Side-chain substitutions in a nanobody designed against SKIP19

The target is the F-box protein SKIP19 from Arabidopsis thaliana.

Target sequence: MASSSSPPAAMEVGESTNWTELPPELTSAILHRLGAIEILENAQKVCRSWRRVCKDPSMWRKIDMHNLGDLDDMDYNLEIMCRHAVDRSQGGLVDIGIWYFGTVDLLNYIAHRSSNLRSLRLIRCSQITDDGFVEAVVKLPLEELELSYCSFSVESLRVVGQCCLNMKTLKLNKHPQKENDDDALAIAETMPKLRHLQLCGNGLSDTGLNAILDNCSNLEHLDLRRCFNVNLVGDLQKRCFESVKVVRHPNDSIHDIDIGSSEDEDPYDFSDIDLMSGDDDFEGYYDFSGASDFSDYDQFDF

Starting nanobody, numbered sequentially along the chain: QVQLQESGGGLVQAGGSLRLSCAASGFEFDYYAMGWYRQAPGKEREFVATISSGGSTYYADSVKGRFTISRDNAKNTVYLQMNSLKPEDTAVYYCAADWGSEYEDYDYWGQGTQVTVSS

A model of the two together, with the target as the first chain:
Amino acid sequence: MASSSSPPAAMEVGESTNWTELPPELTSAILHRLGAIEILENAQKVCRSWRRVCKDPSMWRKIDMHNLGDLDDMDYNLEIMCRHAVDRSQGGLVDIGIWYFGTVDLLNYIAHRSSNLRSLRLIRCSQITDDGFVEAVVKLPLEELELSYCSFSVESLRVVGQCCLNMKTLKLNKHPQKENDDDALAIAETMPKLRHLQLCGNGLSDTGLNAILDNCSNLEHLDLRRCFNVNLVGDLQKRCFESVKVVRHPNDSIHDIDIGSSEDEDPYDFSDIDLMSGDDDFEGYYDFSGASDFSDYDQFDF
Amino acid sequence: QVQLQESGGGLVQAGGSLRLSCAASGFEFDYYAMGWYRQAPGKEREFVATISSGGSTYYADSVKGRFTISRDNAKNTVYLQMNSLKPEDTAVYYCAADWGSEYEDYDYWGQGTQVTVSS
């Protein structure tokens, strides 16, 4: 297959800059800002130089599969694309994020090929069973786990904490829950090395929070937004601020969690929020992971 | 694990025909571009033909009009029908698969099958 020419695309920089002639290190810096979908469908097709950079396993150390959740409208299958991206990493994958399309089979594919995986983020992955999740992840050396709007049991969370002994970051985001300390107690029991904990919408009470503070002595960041069963006053408030560097309060804005996901992806779920109940702020429309996840993927517009 | 297994090579007289097959496993064949490359002794590997996941085909000038690439997604197989063969077509033929590739550095490669065209 011979290439005659590759016209400048939307990636053109400056007046007459030819993207195909950029130094490799500049090309790599630009391409590192793209998600896996953009790389595989567009960037690798620009020219031989870009293709070579896109095949470099170092480009696949972190895989971001962020998408809008409109899976039926795409010309490609995101699960199969994700498997290809994992293959490109050649065993060097350390961080992967999957929105919507995650399955037990995909998790097993990742776990089998990524023995050094440190960070796993699952957002709105409703097709993964508790047993499948646990089986796939218990042998991974995870230090960071995000489970946002996924319906995993407390027993699954406990088993993961018991097996992934170096857990440093946990994001466990849910729609606002009725009072229930089960998650908090499981975390306190199994994850004493946590430095960052995000529990947006969790049902924990002051009892659960005290258990976490008792057992997670290395905690530096604690995010309790939409934890409406915590009354962060008096002795408990003093304890939190003396023990933890950064604390987000139950009524603090969640703009950076939901809006970041909504702004770049359009808040398609606003109708779901309206349909769920009259208590939209507490039950229905916070469908998204933390703000850092969303800012990571919006570097370039293709 | 990904495997590409070529077959159908052999010895043929100039002017004759051969049909190569490549059976694929270990990946979702329908979503991949498939290609044929060849390498003659002492030469670099060269492009022969490619077929996209959507069925679009491209050919090297040296084989255009004589060779036809096709795919059968139900059998996970890509074919190369080679007609009007010349001694210059003598080479090891490799099957390759890639995610939408336009370039010779495909992600997956077969072991190759020998084609020898006698004058």

None of these binders has been made or assayed; all structures and outcomes are computed predictions.

The first mutant is Glu28→Thr/Ser53→Tyr. In the starting design, the initial baseline, Glu28 of CDR1 rests against target Ile80, while Ser53 of CDR2 has no regular partner. The pair is predicted to destabilize the complex greatly and is discarded. The mutant cannot be placed reliably on the target, so no contacts explain the loss or single out either substitution.

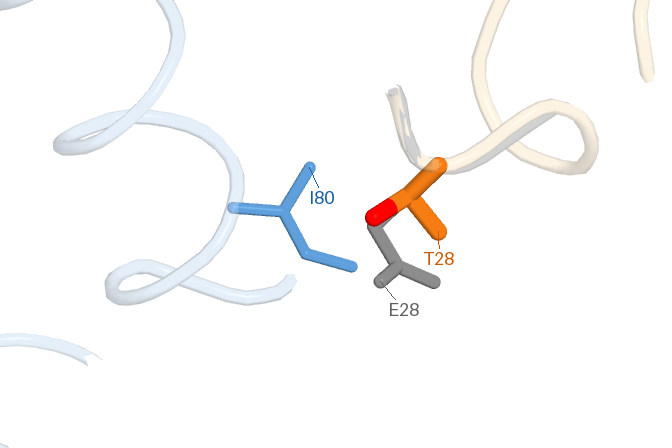
Glu28→Thr near target Ile80, with the old binder overlaid on the new pose, the old side chain gray, the new one orange and target residues blue. The close-ups each come from a single predicted structure, whose polar contacts are dashed; only those that persist from model to model count as bonds in the text.

Phe27→Tyr/Glu28→Asp alters CDR1, where Phe27 makes no lasting contact and Glu28 meets target Ile80. The modeled complex suggests looser binding, and the baseline stands. Tyr27 lies against target Ile80 and Arg83, while the shorter Asp28 only grazes Ile80. The binder shifts, its Asp107 trading a salt bridge with target Arg51 for one with Lys55, so the cost may lie in this wider rearrangement.

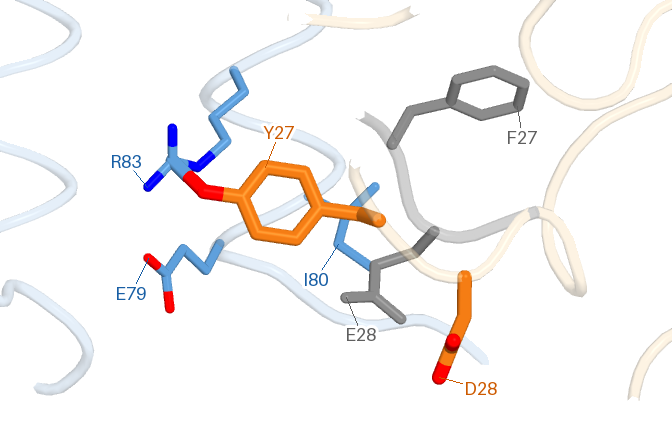
Phe27→Tyr/Glu28→Asp beside target Glu79, Ile80 and Arg83, with the old binder overlaid on the new pose.

Gly26→Glu/Phe27→Arg/Asp30→Ser replaces three CDR1 residues that lack steady target contacts. The mutant is predicted to bind far better and becomes the baseline. Arg27 lies along target Ile80 and Arg83, forms a salt bridge with Asp87 and hydrogen-bonds to Tyr109. Glu26 pairs with target Arg83 and touches Tyr109, while Ser30 stays free. Binder Asp98 also gains bonds to target His84 and Arg88. Matching the charges on this target helix probably helps, though no substitution is tested alone.

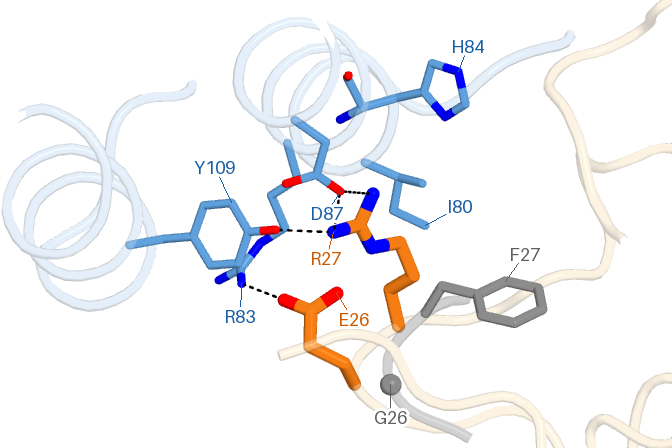
Gly26→Glu/Phe27→Arg with target Ile80, Arg83, His84, Asp87 and Tyr109.

Ser53→Arg/Ser101→Thr changes the unengaged CDR2 serine and a CDR3 serine that hydrogen-bonds to target Arg51. The computed stability of the complex is about the same, and the pair is not adopted. Arg53 forms a salt bridge with target Glu41 and Thr101 leans on target Arg51, but binder Glu26 loses its contacts. The gains and losses may cancel.

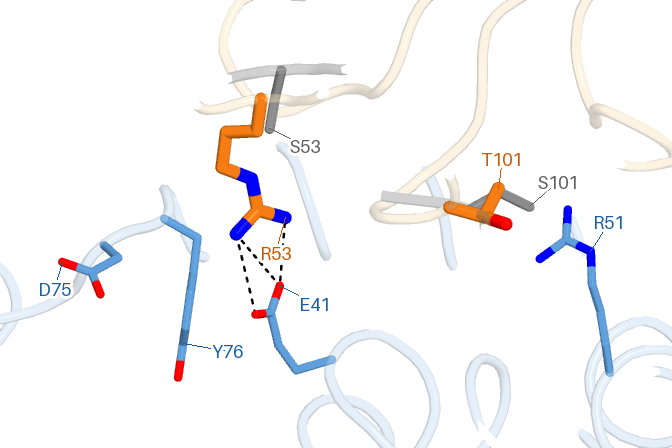
Ser53→Arg/Ser101→Thr with target Glu41, Arg51, Asp75 and Tyr76.

Trp99→Met replaces a CDR3 residue that nestles among target Leu40, Ile80, Met81 and His84, hydrogen-bonds to Glu41 and makes a backbone hydrogen bond with Gln44. Modeling indicates much looser binding, with no dependable placement of the binder, so Trp99 stays. Methionine is hydrophobic too, but it probably cannot stand in for the broad, rigid indole ring and its hydrogen-bond donor.

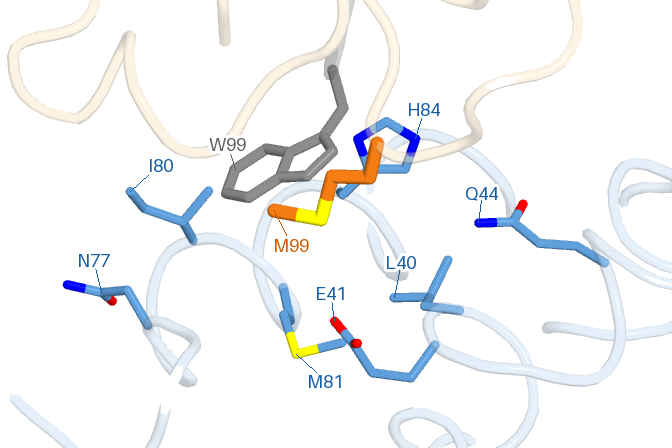
Trp99→Met among target Leu40, Glu41, Gln44, Ile80, Met81 and His84.

Gly26 returns in Glu26→Gly/Ser53→Arg/Gly100→Asp/Glu104→Asp. In the baseline, Glu26 engages target Arg83 and Tyr109, Gly100 of CDR3 brushes target Lys45, and Ser53 and Glu104 have no steady partners. Together the substitutions improve predicted binding, and all are carried forward. Arg53 and Asp104 form salt bridges with target Glu41 and Arg48, respectively, while Asp100 skims target Leu40, Gln44 and Lys45. The new charge pairs plausibly outweigh the contacts given up at position 26.

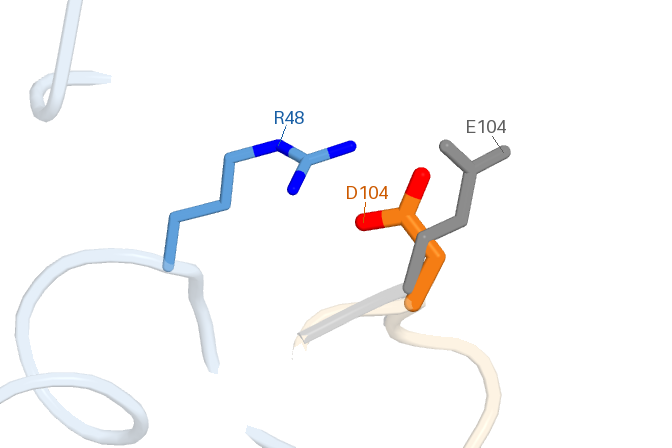
Glu104→Asp beside target Arg48.

In Ser30→Asp/Tyr58→Asn/Glu102→Ser, only Glu102 of CDR3 originally reaches the target, lightly touching Lys45. The complex is predicted to be about as stable as before, and the baseline is retained. Asp30 in CDR1 and Asn58 in CDR2 find no partner, and Ser102 keeps the same marginal contact, which may be why so little changes.

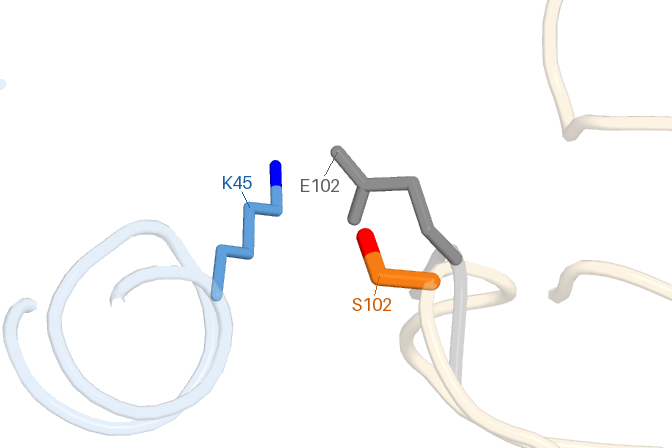
Glu102→Ser beside target Lys45.

Ser30→Asp/Glu102→Ser/Asp104→Glu repeats two of those substitutions and lengthens the CDR3 acid that pairs with target Arg48. The model suggests no real change in binding, and none is kept. Glu104 loses the salt bridge, while binder Asp100 gains one with target Arg51, perhaps compensating within the same basic patch.

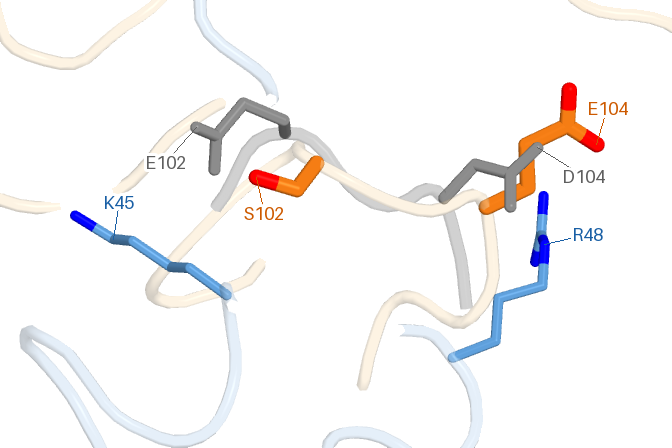
Glu102→Ser/Asp104→Glu with target Lys45 and Arg48.

Tyr31→Thr/Asp107→Glu/Tyr108→Thr spans two loops. Tyr31 of CDR1 sits against target Tyr76, Asn77 and Ile80. In CDR3, Asp107 pairs with target Lys55 and Arg88 and hydrogen-bonds to His84, while Tyr108 both contacts and hydrogen-bonds to target His84 and Asp87. The mutant is expected to bind far worse and is dropped. Thr31 no longer reaches target Ile80, Glu107 loses the salt bridge to target Lys55, and Thr108 has no steady contact. Threonine is probably too short to replace the rings, although the longer acid may share the blame.

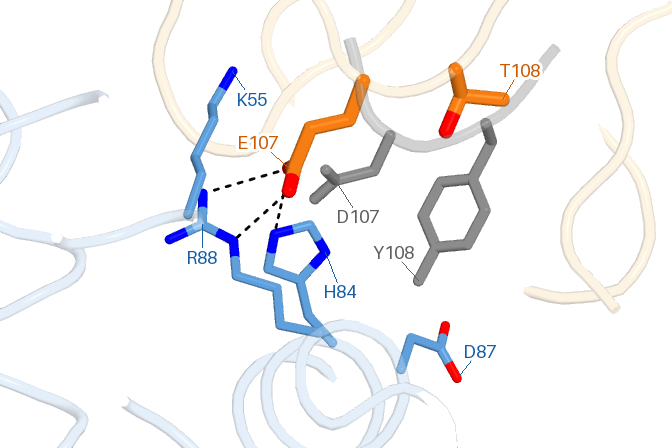
Asp107→Glu/Tyr108→Thr with target Lys55, His84, Asp87 and Arg88.

Gly26→Glu puts an acid back at a CDR1 position that currently makes no target contact. Predicted stability is essentially unchanged, and glycine remains. Here Glu26 finds no steady partner, suggesting that its earlier salt bridge to target Arg83 is dispensable.

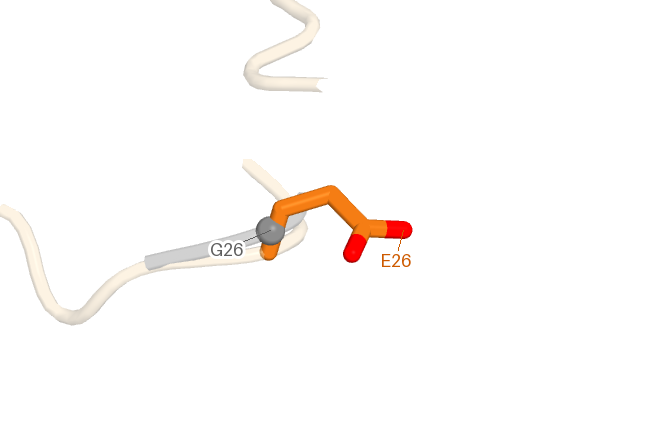
Gly26→Glu, with no target residue near enough to be drawn.

Ser101→Thr/Glu102→Pro changes neighbors in CDR3. In this baseline, Ser101 only grazes target Gln44, Lys45 and Arg51, and Glu102 brushes target Lys45. The modeled complex suggests tighter binding, and the mutant becomes the baseline. Thr101 rests on target Arg51 and hydrogen-bonds to it, Pro102 settles against target Lys45, and binder Tyr103 gains hydrogen bonds to the target backbone at Lys45 and Cys47. Since Thr101 brings no net gain in its earlier pairing with Arg53, proline may help by stiffening the loop, alone or together with threonine.

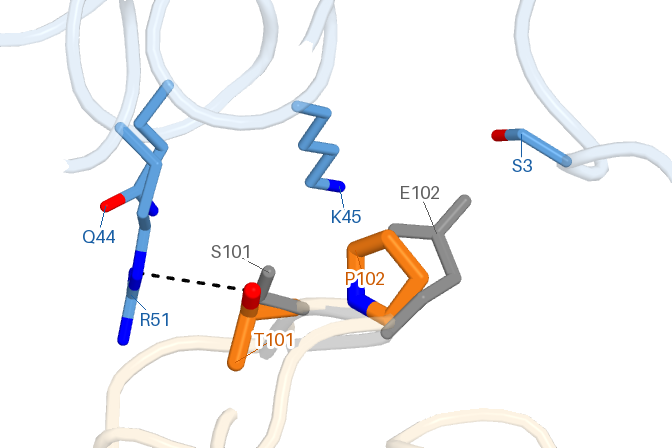
Ser101→Thr/Glu102→Pro with target Gln44, Lys45 and Arg51.

Tyr108→Asn exchanges the CDR3 tyrosine that engages target His84 and Asp87 for a small amide. This makes predicted binding far worse and is rejected. No reliable bound arrangement emerges. Asparagine can form hydrogen bonds but, like threonine, presumably lacks the reach and aromatic surface needed here.

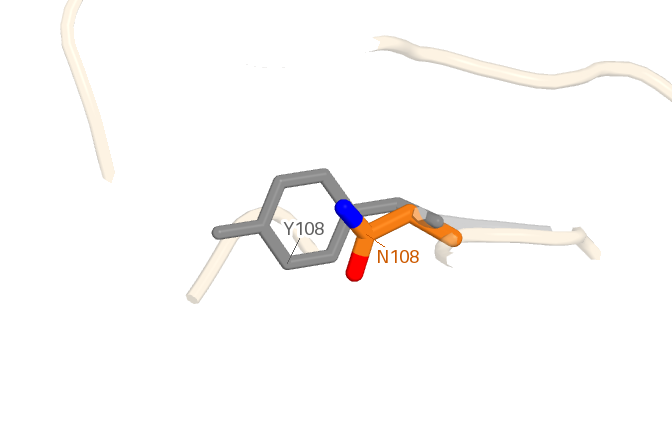
Tyr108→Asn, with the old binder overlaid on the new pose and no target residue near enough to be drawn.

Tyr106→Phe removes the hydroxyl from a CDR3 residue in glancing contact with target Arg51 and Lys55. The computed complex is about equally stable, and tyrosine is kept. Phe106 touches the same residues just as lightly, so the hydroxyl appears to contribute little.

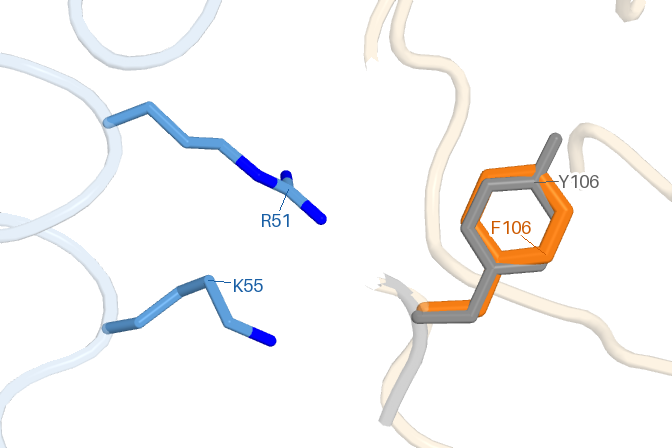
Tyr106→Phe near target Arg51 and Lys55.

Asp104→Glu, now on its own, extends the CDR3 side chain paired with target Arg48. Modeling points to about the same binding, and the baseline holds. Glu104 preserves the salt bridge, suggesting that either acid can serve in this loop.

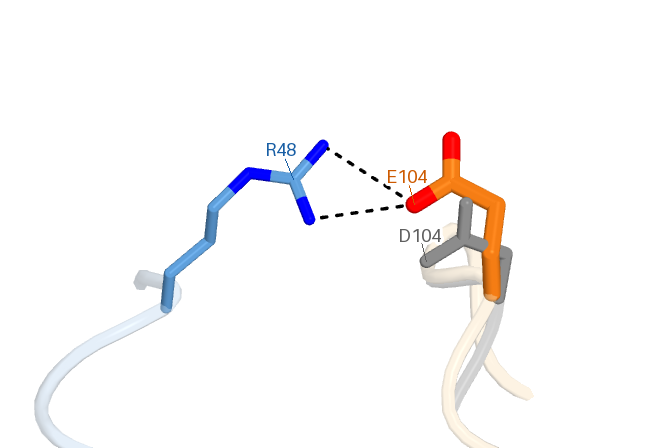
Asp104→Glu beside target Arg48.

The best design overall carries Phe27→Arg/Asp30→Ser/Ser53→Arg/Gly100→Asp/Ser101→Thr/Glu102→Pro/Glu104→Asp. Its interface is modeled with confidence, and it is predicted to bind far better than the starting nanobody.

Final sequence: QVQLQESGGGLVQAGGSLRLSCAASGREFSYYAMGWYRQAPGKEREFVATISRGGSTYYADSVKGRFTISRDNAKNTVYLQMNSLKPEDTAVYYCAADWDTPYDDYDYWGQGTQVTVSS

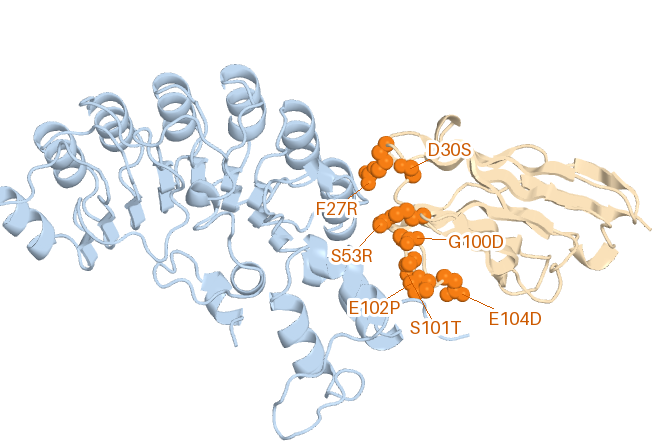
The whole final complex, with the target pale blue, the binder pale orange and the side chains that differ from the start as orange spheres.

Against SKIP19, the predictions favor two aromatic anchors in CDR3: tryptophan at position 99, among target Leu40, Ile80, Met81 and His84, and tyrosine at 108, against target His84 and Asp87. These have the clearest support, since replacing either alone with a smaller residue sharply weakens predicted binding. Around them, the models place binder acids at 98, 100, 104, 105 and 107 opposite the basic surface formed by target Lys45, Arg48, Arg51, Lys55 and Arg88, with binder Tyr31, Tyr32 and Tyr103 adding close contacts.

On the evidence of combined substitutions, the predictions also favor arginines at 27 and 53, which reach target Asp87 and Glu41, respectively, and a Thr101–Pro102 segment against target Arg51 and Lys45. Binder positions 26, 30, 58 and 106 appear tolerant of the changes tried, and 104 accepts either acid. The models argue against shrinking the aromatic anchors and, less directly, advise caution over tyrosine at 27 or 53 and over replacing Glu28, Tyr31 or Asp107, changes seen only in combinations that weaken predicted binding.